# Minibinder mutations against a Chitinophaga arvensicola thioredoxin

The target, a thiol-disulfide isomerase or thioredoxin, is: MTYLNQQLYKSMSNALPDKTHLFNNMADTTSDILQVLGAKYKGNVVYVDYWAPWCVPCMQEMRQSALLKNNFNNKPVIFLYLAIHCDQDSWEKTIKREQIKGEHYLVSDKEFDLLNKRINIIGIPRYMLIDKSGTITQTNAPRPSDLENISTAISQLLNQ

The starting 69-residue minibinder is: MLTEEQRKELEEAAEEAKKYFKKKYPDYDVSPIIVDGDVSDVPVSDDKVKFISIDPDSYIFLAIIFKKR

Computed backbone of the complex, before any changes:
């Protein structure tokens, strides 16, 4: 009993949360990854969160994002987490430790360099909104802790 | 103003970022600094590659200063 409980506890603390998908390597050398992912999630409003495992303010916002996700439970809203400037192991460990639900993409430095020529991210956390057609509507969207403003923005995009 | 818990978290973040960026940019000295104030005080030069983690609501961030060797 005690050994089994310890193994179940370890498995729970090392397991991905429900409704969580980790992937990478979707762009070729010429593709803008945000355009690729916008097409992937067409039909949904996409809330994009740029983060890294070493980014303390990113972690603080992720820990507060549950209220925002509850507001849009069962709505066609994708919470897309773009991890930058980190390796695979650090990325996976952080997602499991923080239990961050959503769509997780590991952005390579090559992918980030191409993307950043267009969007010019100089610091994280950074948030963006993509509408149901895959068009970026805000390149500097409200953060999760600004719950009223981000919820209003997402609701407006859902009603288009 | 940083709390002691916030400072400890930022110090751990600085070490993790330094490890990552030193591995990726071996020709640079990588110096993460904790900034509690105005981002305009962070030095910029032609030889530096700068990446800043910004939290606009708390005025606390981790600046990562790259200086080519």
């Amino acid at each position: 009993m005690t050994y089994l409980n310890q193994q179940l506890y370890k498995s729970m603390s090392n397991a991905l949360p429900d409704k969580t998908h980790l992937f990478n390597n979707m762009a070729d050398t010429t593709s803008d990854i945000l355009q690729v992912l916008g097409a992937k999630y067409k039909g949904n409003v996409v809330y994009v969160d740029y983060w890294a495992p070493w980014c303390v303010p990113c972690m603080q916002e992720m820990r507060q994002s549950a209220l925002l996700k509850n507001n849009f439970n069962n709505k066609p809203v994708i919470f897309l987490y773009l991890a930058i400037h980190c390796d695979q192991d650090s990325w996976e460990k952080t997602i499991k430790r923080e239990q961050i639900k959503g769509e997780h993409y590991l952005v390579s430095d090559k992918e980030f360099d191409l993307l950043n020529k267009r969007i010019n991210i100089i610091g994280i956390p950074r948030y963006m909104l993509i509408d149901k057609s895959g068009t970026i509507t805000q390149t500097n969207a409200p953060r999760p802790s600004d719950l009223e403003n981000i919820s209003t923005a997402i609701s407006q995009l859902l009603n288009q | 103003m940083l709390t002691e818990e916030q400072r400890k978290e930022l110090e751990e973040a600085a070490e993790e970022a330094k490890k990552y960026f030193k591995k990726k940019y071996p020709d640079y000295d990588v110096s993460p600094i904790i900034v509690d104030g105005d981002v305009s005080d962070v030095p910029v030069s032609d030889d530096k590659v700068k990446f800043i983690s910004i939290d606009p609501d708390s005025y606390i961030f981790l600046a990562i200063i790259f200086k080519k060797r």

The target site includes loop residues W54, I84 to D87, I121 to P125 and R143, and helical residues V56, P57, Q60 and D109. The binder initially lays its first helix across target W54 and V56, while its second strand makes backbone hydrogen bonds with target I122 and I124.

All structures and binding effects here come from computation, not experiment. Every mutation is in the binder, and each mutant is built on and compared with the incumbent, the best design so far.

## E9K/Y20H

E9K/Y20H is predicted to destabilize the complex. In the incumbent, E9 forms a salt bridge with target R63, and Y20 lies against target H85 and C86 while hydrogen bonding to D109. Lysine reverses the charge and histidine shortens the ring's reach. Either could hurt, but the mutant has no reliable pose to inspect.

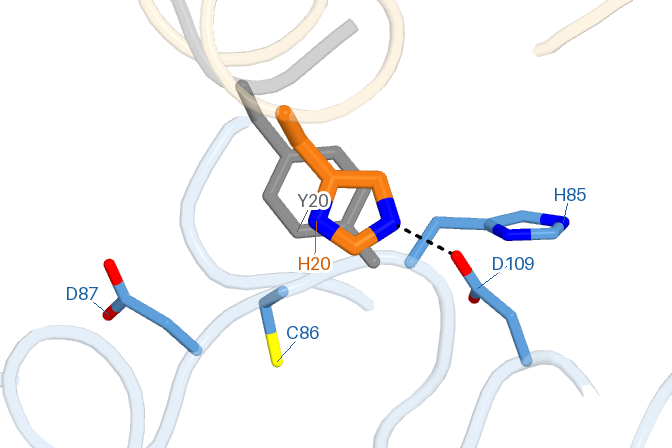
Y20H beside target H85, C86, D87 and D109, with the old side chain gray, the new one orange and target residues blue. Throughout, dashed lines are the polar contacts of just the one model drawn; some don't hold up in repeat predictions, and the text doesn't count them.

## A13V/F51W

Strong destabilization is predicted for A13V/F51W. Both original residues touch target W54, and F51 also meets target I84, H85 and I124. Enlarging both may crowd the tryptophan, although the model settles on no clear arrangement that could confirm this.

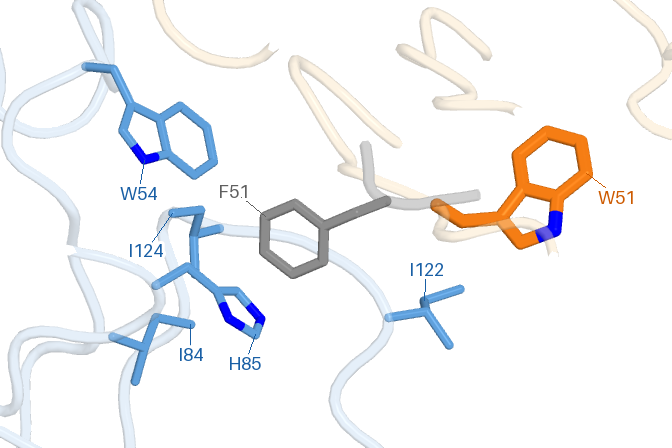
F51W with target W54, I84, H85, I122 and I124.

## E9M/A13T/I52V

E9M/A13T/I52V is predicted to stabilize the complex and becomes the incumbent. M9 gives up the salt bridge and lays its flexible, nonpolar chain on target V56 and Q60. T13 keeps the contact with target W54, and its hydroxyl allows a hydrogen bond to the backbone of target V56. V52 nestles against target W54 and P57, where I52 made backbone bonds to I122 and I124.

Binder F51 now pairs with the target I124 backbone, suggesting that the strand has slipped in register. Binder Y20 also exchanges target D109 for the H85 backbone. No single mutation can be credited.

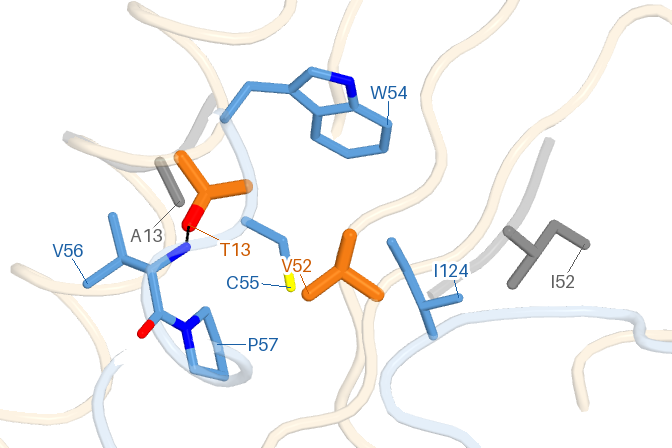
I52V and A13T near target W54, C55, V56, P57 and I124, with the old binder laid onto the new pose.

## Y20N/F51E

Y20N/F51E is expected to destabilize the complex severely. Y20 covers target W54, H85 and C86 and bonds to the backbone of the latter two, while F51 rests on target I122. Replacing both rings with smaller polar groups probably sacrifices this packing and puts a charge beside a hydrophobic residue. The mutant's placement is uncertain.

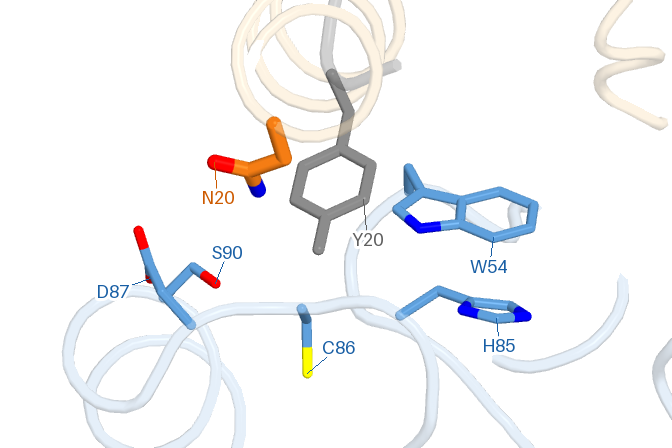
Y20N with target W54, H85, C86, D87 and S90.

## F51M/I64A

F51M/I64A brings a large predicted loss of stability, with no dependable pose. Methionine replaces the rigid ring on target I122, and alanine removes most of the third-strand side chain that touches target W54. Both remain nonpolar, so size and shape seem to matter at one or both positions.

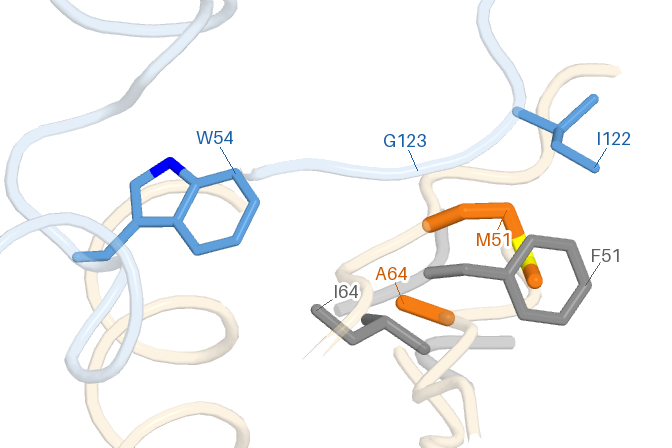
F51M and I64A with target W54, I122 and G123.

## A17F/F51Y

The model has A17F/F51Y greatly destabilizing the complex. F17 still touches target W54, and Y51 preserves the contacts with target I122 and I124. However, binder F21 loses target W54 and H85. The bulky F17, one helical turn away, may displace it, though the tyrosine could contribute to the loss.

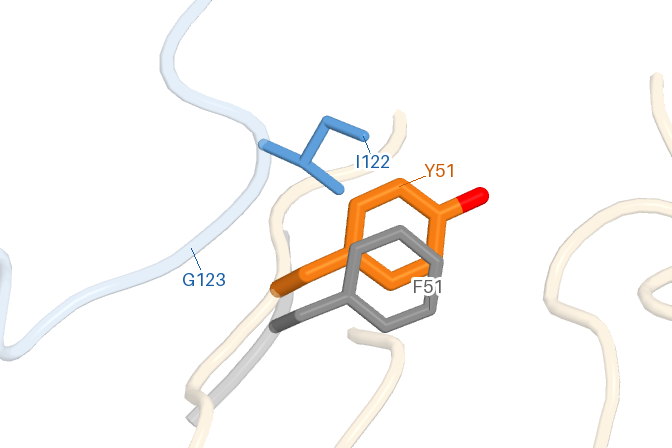
F51Y with target I122 and G123.

## E16V/I54L

Predicted to stabilize the complex, E16V/I54L takes over as the incumbent. V16 offers target W54 a nonpolar neighbor in place of a charged one. Binder L54 keeps the backbone hydrogen bond to target R143 and adds packing on target P57, which binder M9 now reaches too. Binder Y20 shifts its hydrogen bonding to the target D87 backbone. Better hydrophobic coverage plausibly explains the pair's gain.

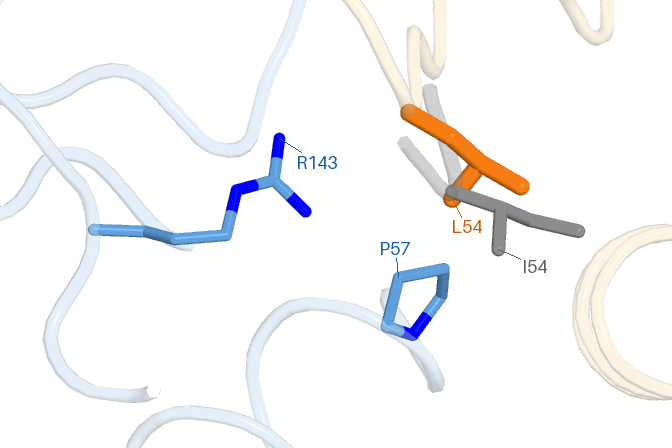
I54L with target P57 and R143.

## V16I

V16I leaves predicted stability essentially unchanged, so V16 stays. Both branched, nonpolar side chains lie on target W54, and the extra carbon apparently finds nothing useful to cover.

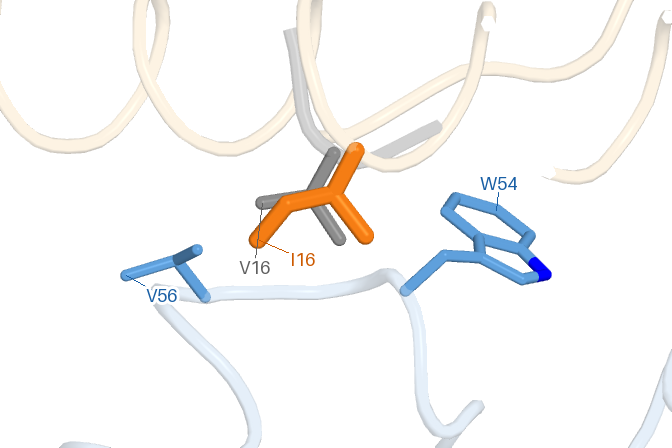
V16I with target W54 and V56.

## Y20H/F21Y/S53F

For Y20H/F21Y/S53F, the prediction is a much less stable complex. H20 keeps target W54 but loses C86, and bonds to the backbone of H85 instead of D87. Y21 stays on target W54, while F53 retains its backbone bond to target I124 and adds packing on I122 and G123. Binder K24 even gains a salt bridge with target D109. Losing the tyrosine at 20 may be costly, but these contacts do not explain so large a drop.

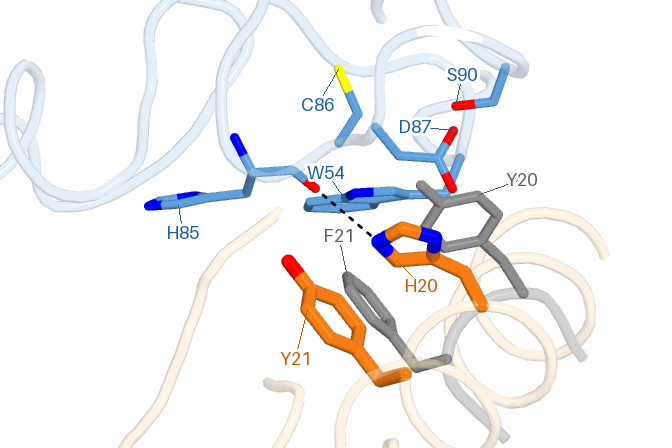
Y20H and F21Y with target W54, H85, C86, D87 and S90.

## T13A/F61Y

T13A/F61Y is predicted to destabilize the complex heavily and yields no trustworthy pose. Alanine cannot make the threonine's side-chain hydrogen bond to the target V56 backbone, and offers less surface to W54 and V56. Binder F61 has no persistent target contact, making T13A the likelier cause, although F61Y could disturb the binder's fold.

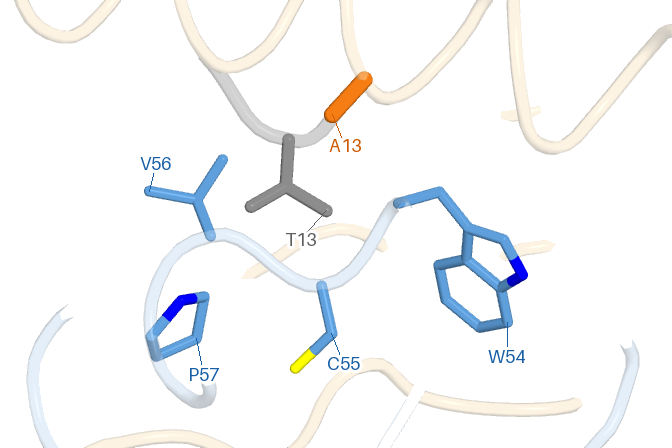
T13A with target W54, C55, V56 and P57.

## T13A/V52I/L54I

Predicted stability falls sharply with T13A/V52I/L54I, and the binding geometry is unresolved. The mutant removes the T13 hydroxyl and reshapes binder V52 and L54, which both touch target P57. All three substitutions restore starting residues, suggesting that the incumbent's fit depends on at least one of their replacements.

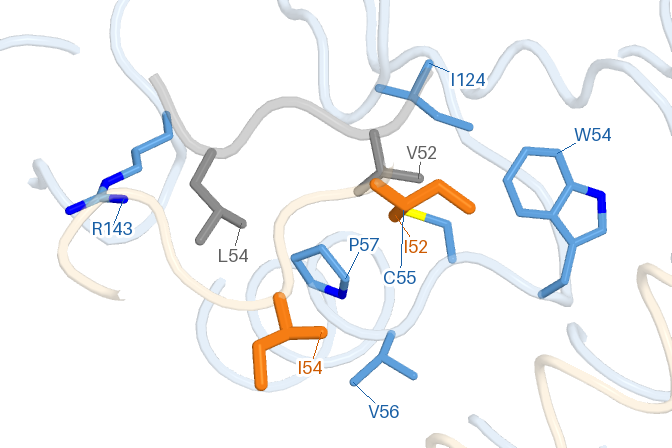
V52I and L54I with target W54, C55, V56, P57, I124 and R143.

## M9E/V52I

M9E/V52I is computed to destabilize the complex substantially. E9 only grazes target P57 and Q60, where methionine packs, and I52 keeps target W54 but loses P57. Both changes thus loosen the cover over the proline, whose nonpolar ring probably suits methionine and a compact valine better.

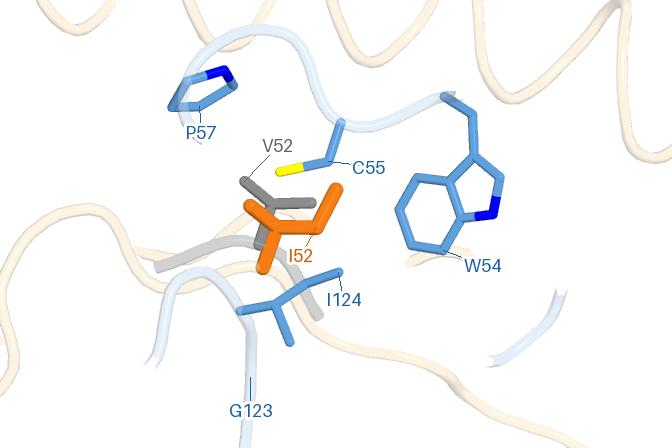
V52I with target W54, C55, P57, G123 and I124.

## M9Q/L10E/P56S

With M9Q/L10E/P56S, the complex is predicted to be far less stable. Q9 leaves target P57 and Q60 for V56, which E10 also touches despite L10 having no lasting contact. Binder S56 loses the proline's contact with target N140 and merely brushes R143. The binder shifts, T13 bonds to the backbone of target W54 instead of V56, and binder V16 leaves W54. The more polar residues may fail to hold the helix in place.

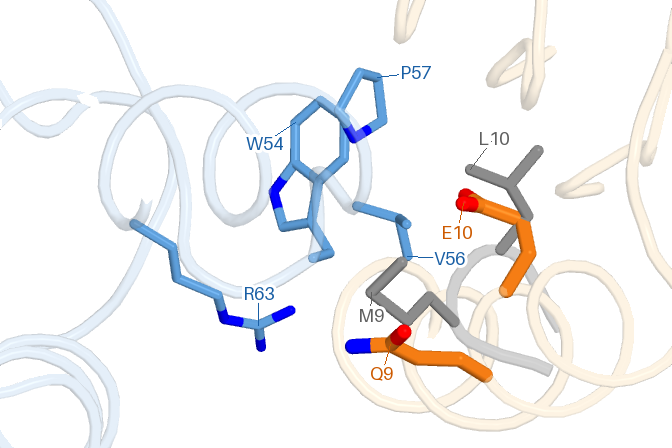
M9Q and L10E near target W54, V56, P57 and R63, with the old binder laid onto the new pose.

## V16E/P43S/F51Y

V16E/P43S/F51Y is predicted to destabilize the complex. E16 still meets target W54, Y51 retains target I122 and I124, and neither residue at binder position 43 holds a target contact. The contacts therefore offer no explanation, though a charge beside the tryptophan or a hydroxyl near the isoleucine could be unfavorable.

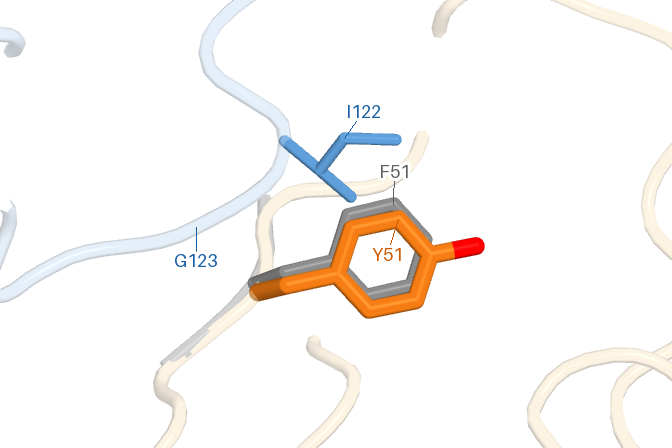
F51Y with target I122 and G123.

## K50R/I64Y

Major destabilization is the prediction for K50R/I64Y. R50 keeps the lysine's packing on target H85 and adds a hydrogen bond to it and a salt bridge with target D109. Yet Y64 loses the isoleucine's contact with target W54, and binder T13 loses both W54 and its bond to the V56 backbone. The new polar interactions seemingly cannot offset poorer packing around the tryptophan.

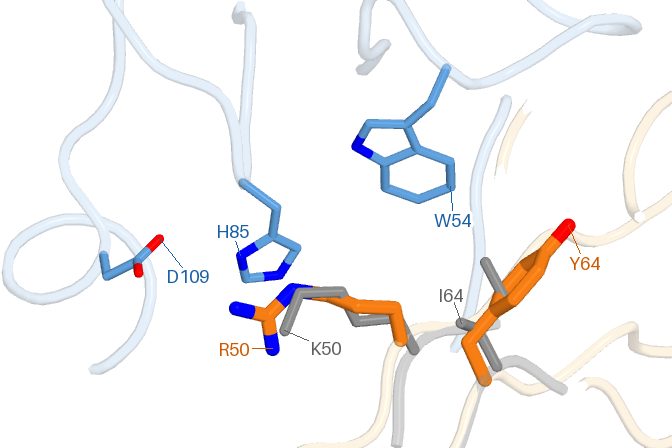
K50R and I64Y with target W54, H85 and D109.

## K50F

K50F is predicted to stabilize the complex and is carried forward. Lysine packs only against target H85, whereas phenylalanine also reaches W54, I122, G123 and I124. Binder Y20 returns to the backbone of target H85 and C86. This gain belongs to a single mutation, probably because the ring fills a largely hydrophobic space between the target's loops.

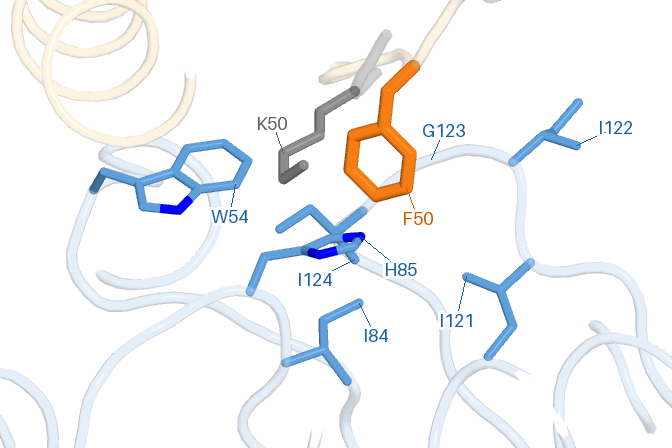
K50F with target W54, I84, H85, I121, I122, G123 and I124.

## F50Y

F50Y has little predicted effect on the complex's stability, and the incumbent keeps F50. Tyrosine holds target W54 and H85 but loses I122, G123 and I124, while binder Y20 moves toward target D87 and T13 regains packing on V56. A ring against target W54 and H85 may be the main requirement, or these changes may compensate for one another.

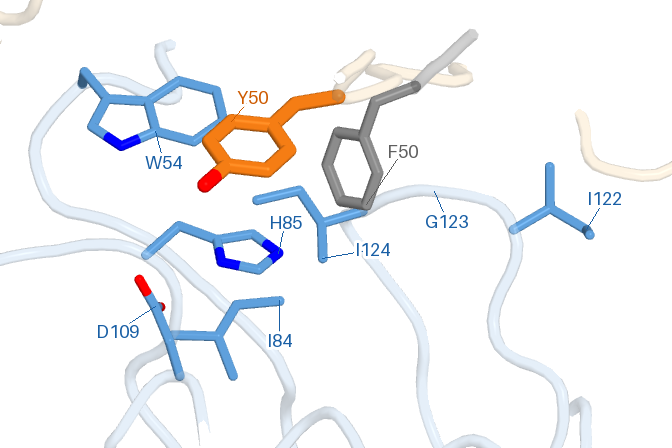
F50Y with target W54, I84, H85, D109, I122, G123 and I124.

## T13Y

On its own, T13Y is predicted to destabilize the complex greatly. Tyrosine touches target V56 but loses the threonine's backbone hydrogen bond and its contact with target W54. Binder M9 also loses target P57 and Q60, and binder E12 loses V56. The ring is probably too large to let the helix sit close.

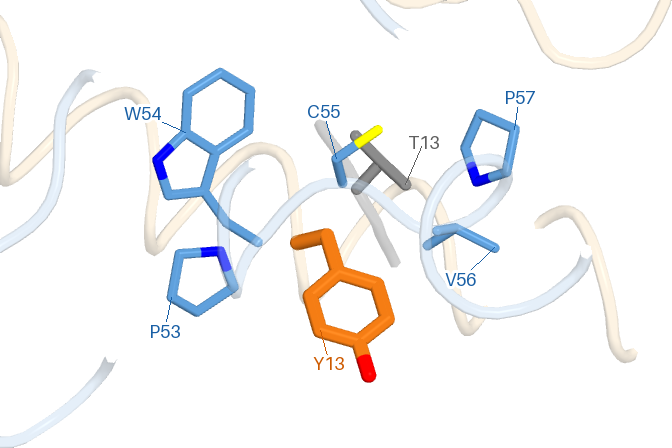
T13Y with target P53, W54, C55, V56 and P57.

## The final design

The best design carries E9M/A13T/E16V/K50F/I52V/I54L. It has a confidently modelled interface and is predicted to form a far more stable complex than the starting binder.

Its sequence is: MLTEEQRKMLEETAEVAKKYFKKKYPDYDVSPIIVDGDVSDVPVSDDKVFFVSLDPDSYIFLAIIFKKR

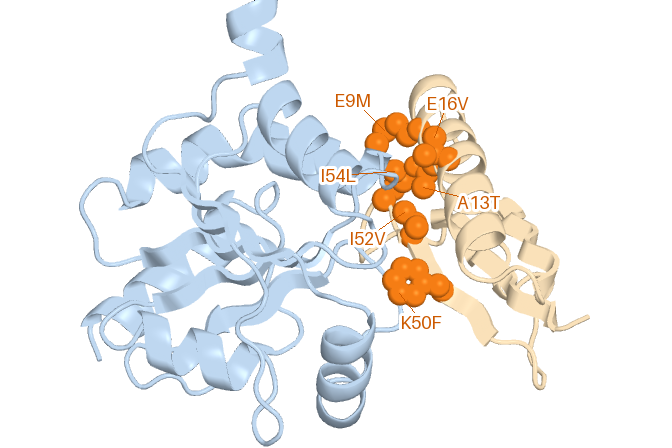
The whole final complex, with the target pale blue, the binder pale orange and side chains that differ from the start as orange spheres.

## What this target wants from a binder

The predictions favor close packing around target W54, supplied by binder T13, V16, A17, Y20, F21, F50, V52 and I64. The clearest single-mutation lessons are an aromatic ring at 50, either phenylalanine or tyrosine, and a compact residue at 13, where threonine also bonds to the target V56 backbone. Valine and isoleucine serve about equally at 16.

Evidence from combined mutations favors nonpolar M9, V52 and L54 around target P57, and Y20 along the target H85 loop. Binder F51 and S53 secure the strand through backbone bonds to target I124, with F51 also bonding to and resting on I122. Every mutant replacing Y20, F51 or I64 fares worse in the predictions, though none changes those residues alone.

The predictions argue against a bulky ring at 13 and, less directly, against one at 17 or charged residues at 9 and 16. They also discourage trading the packing around target W54 and P57 for salt bridges at the edge of the site.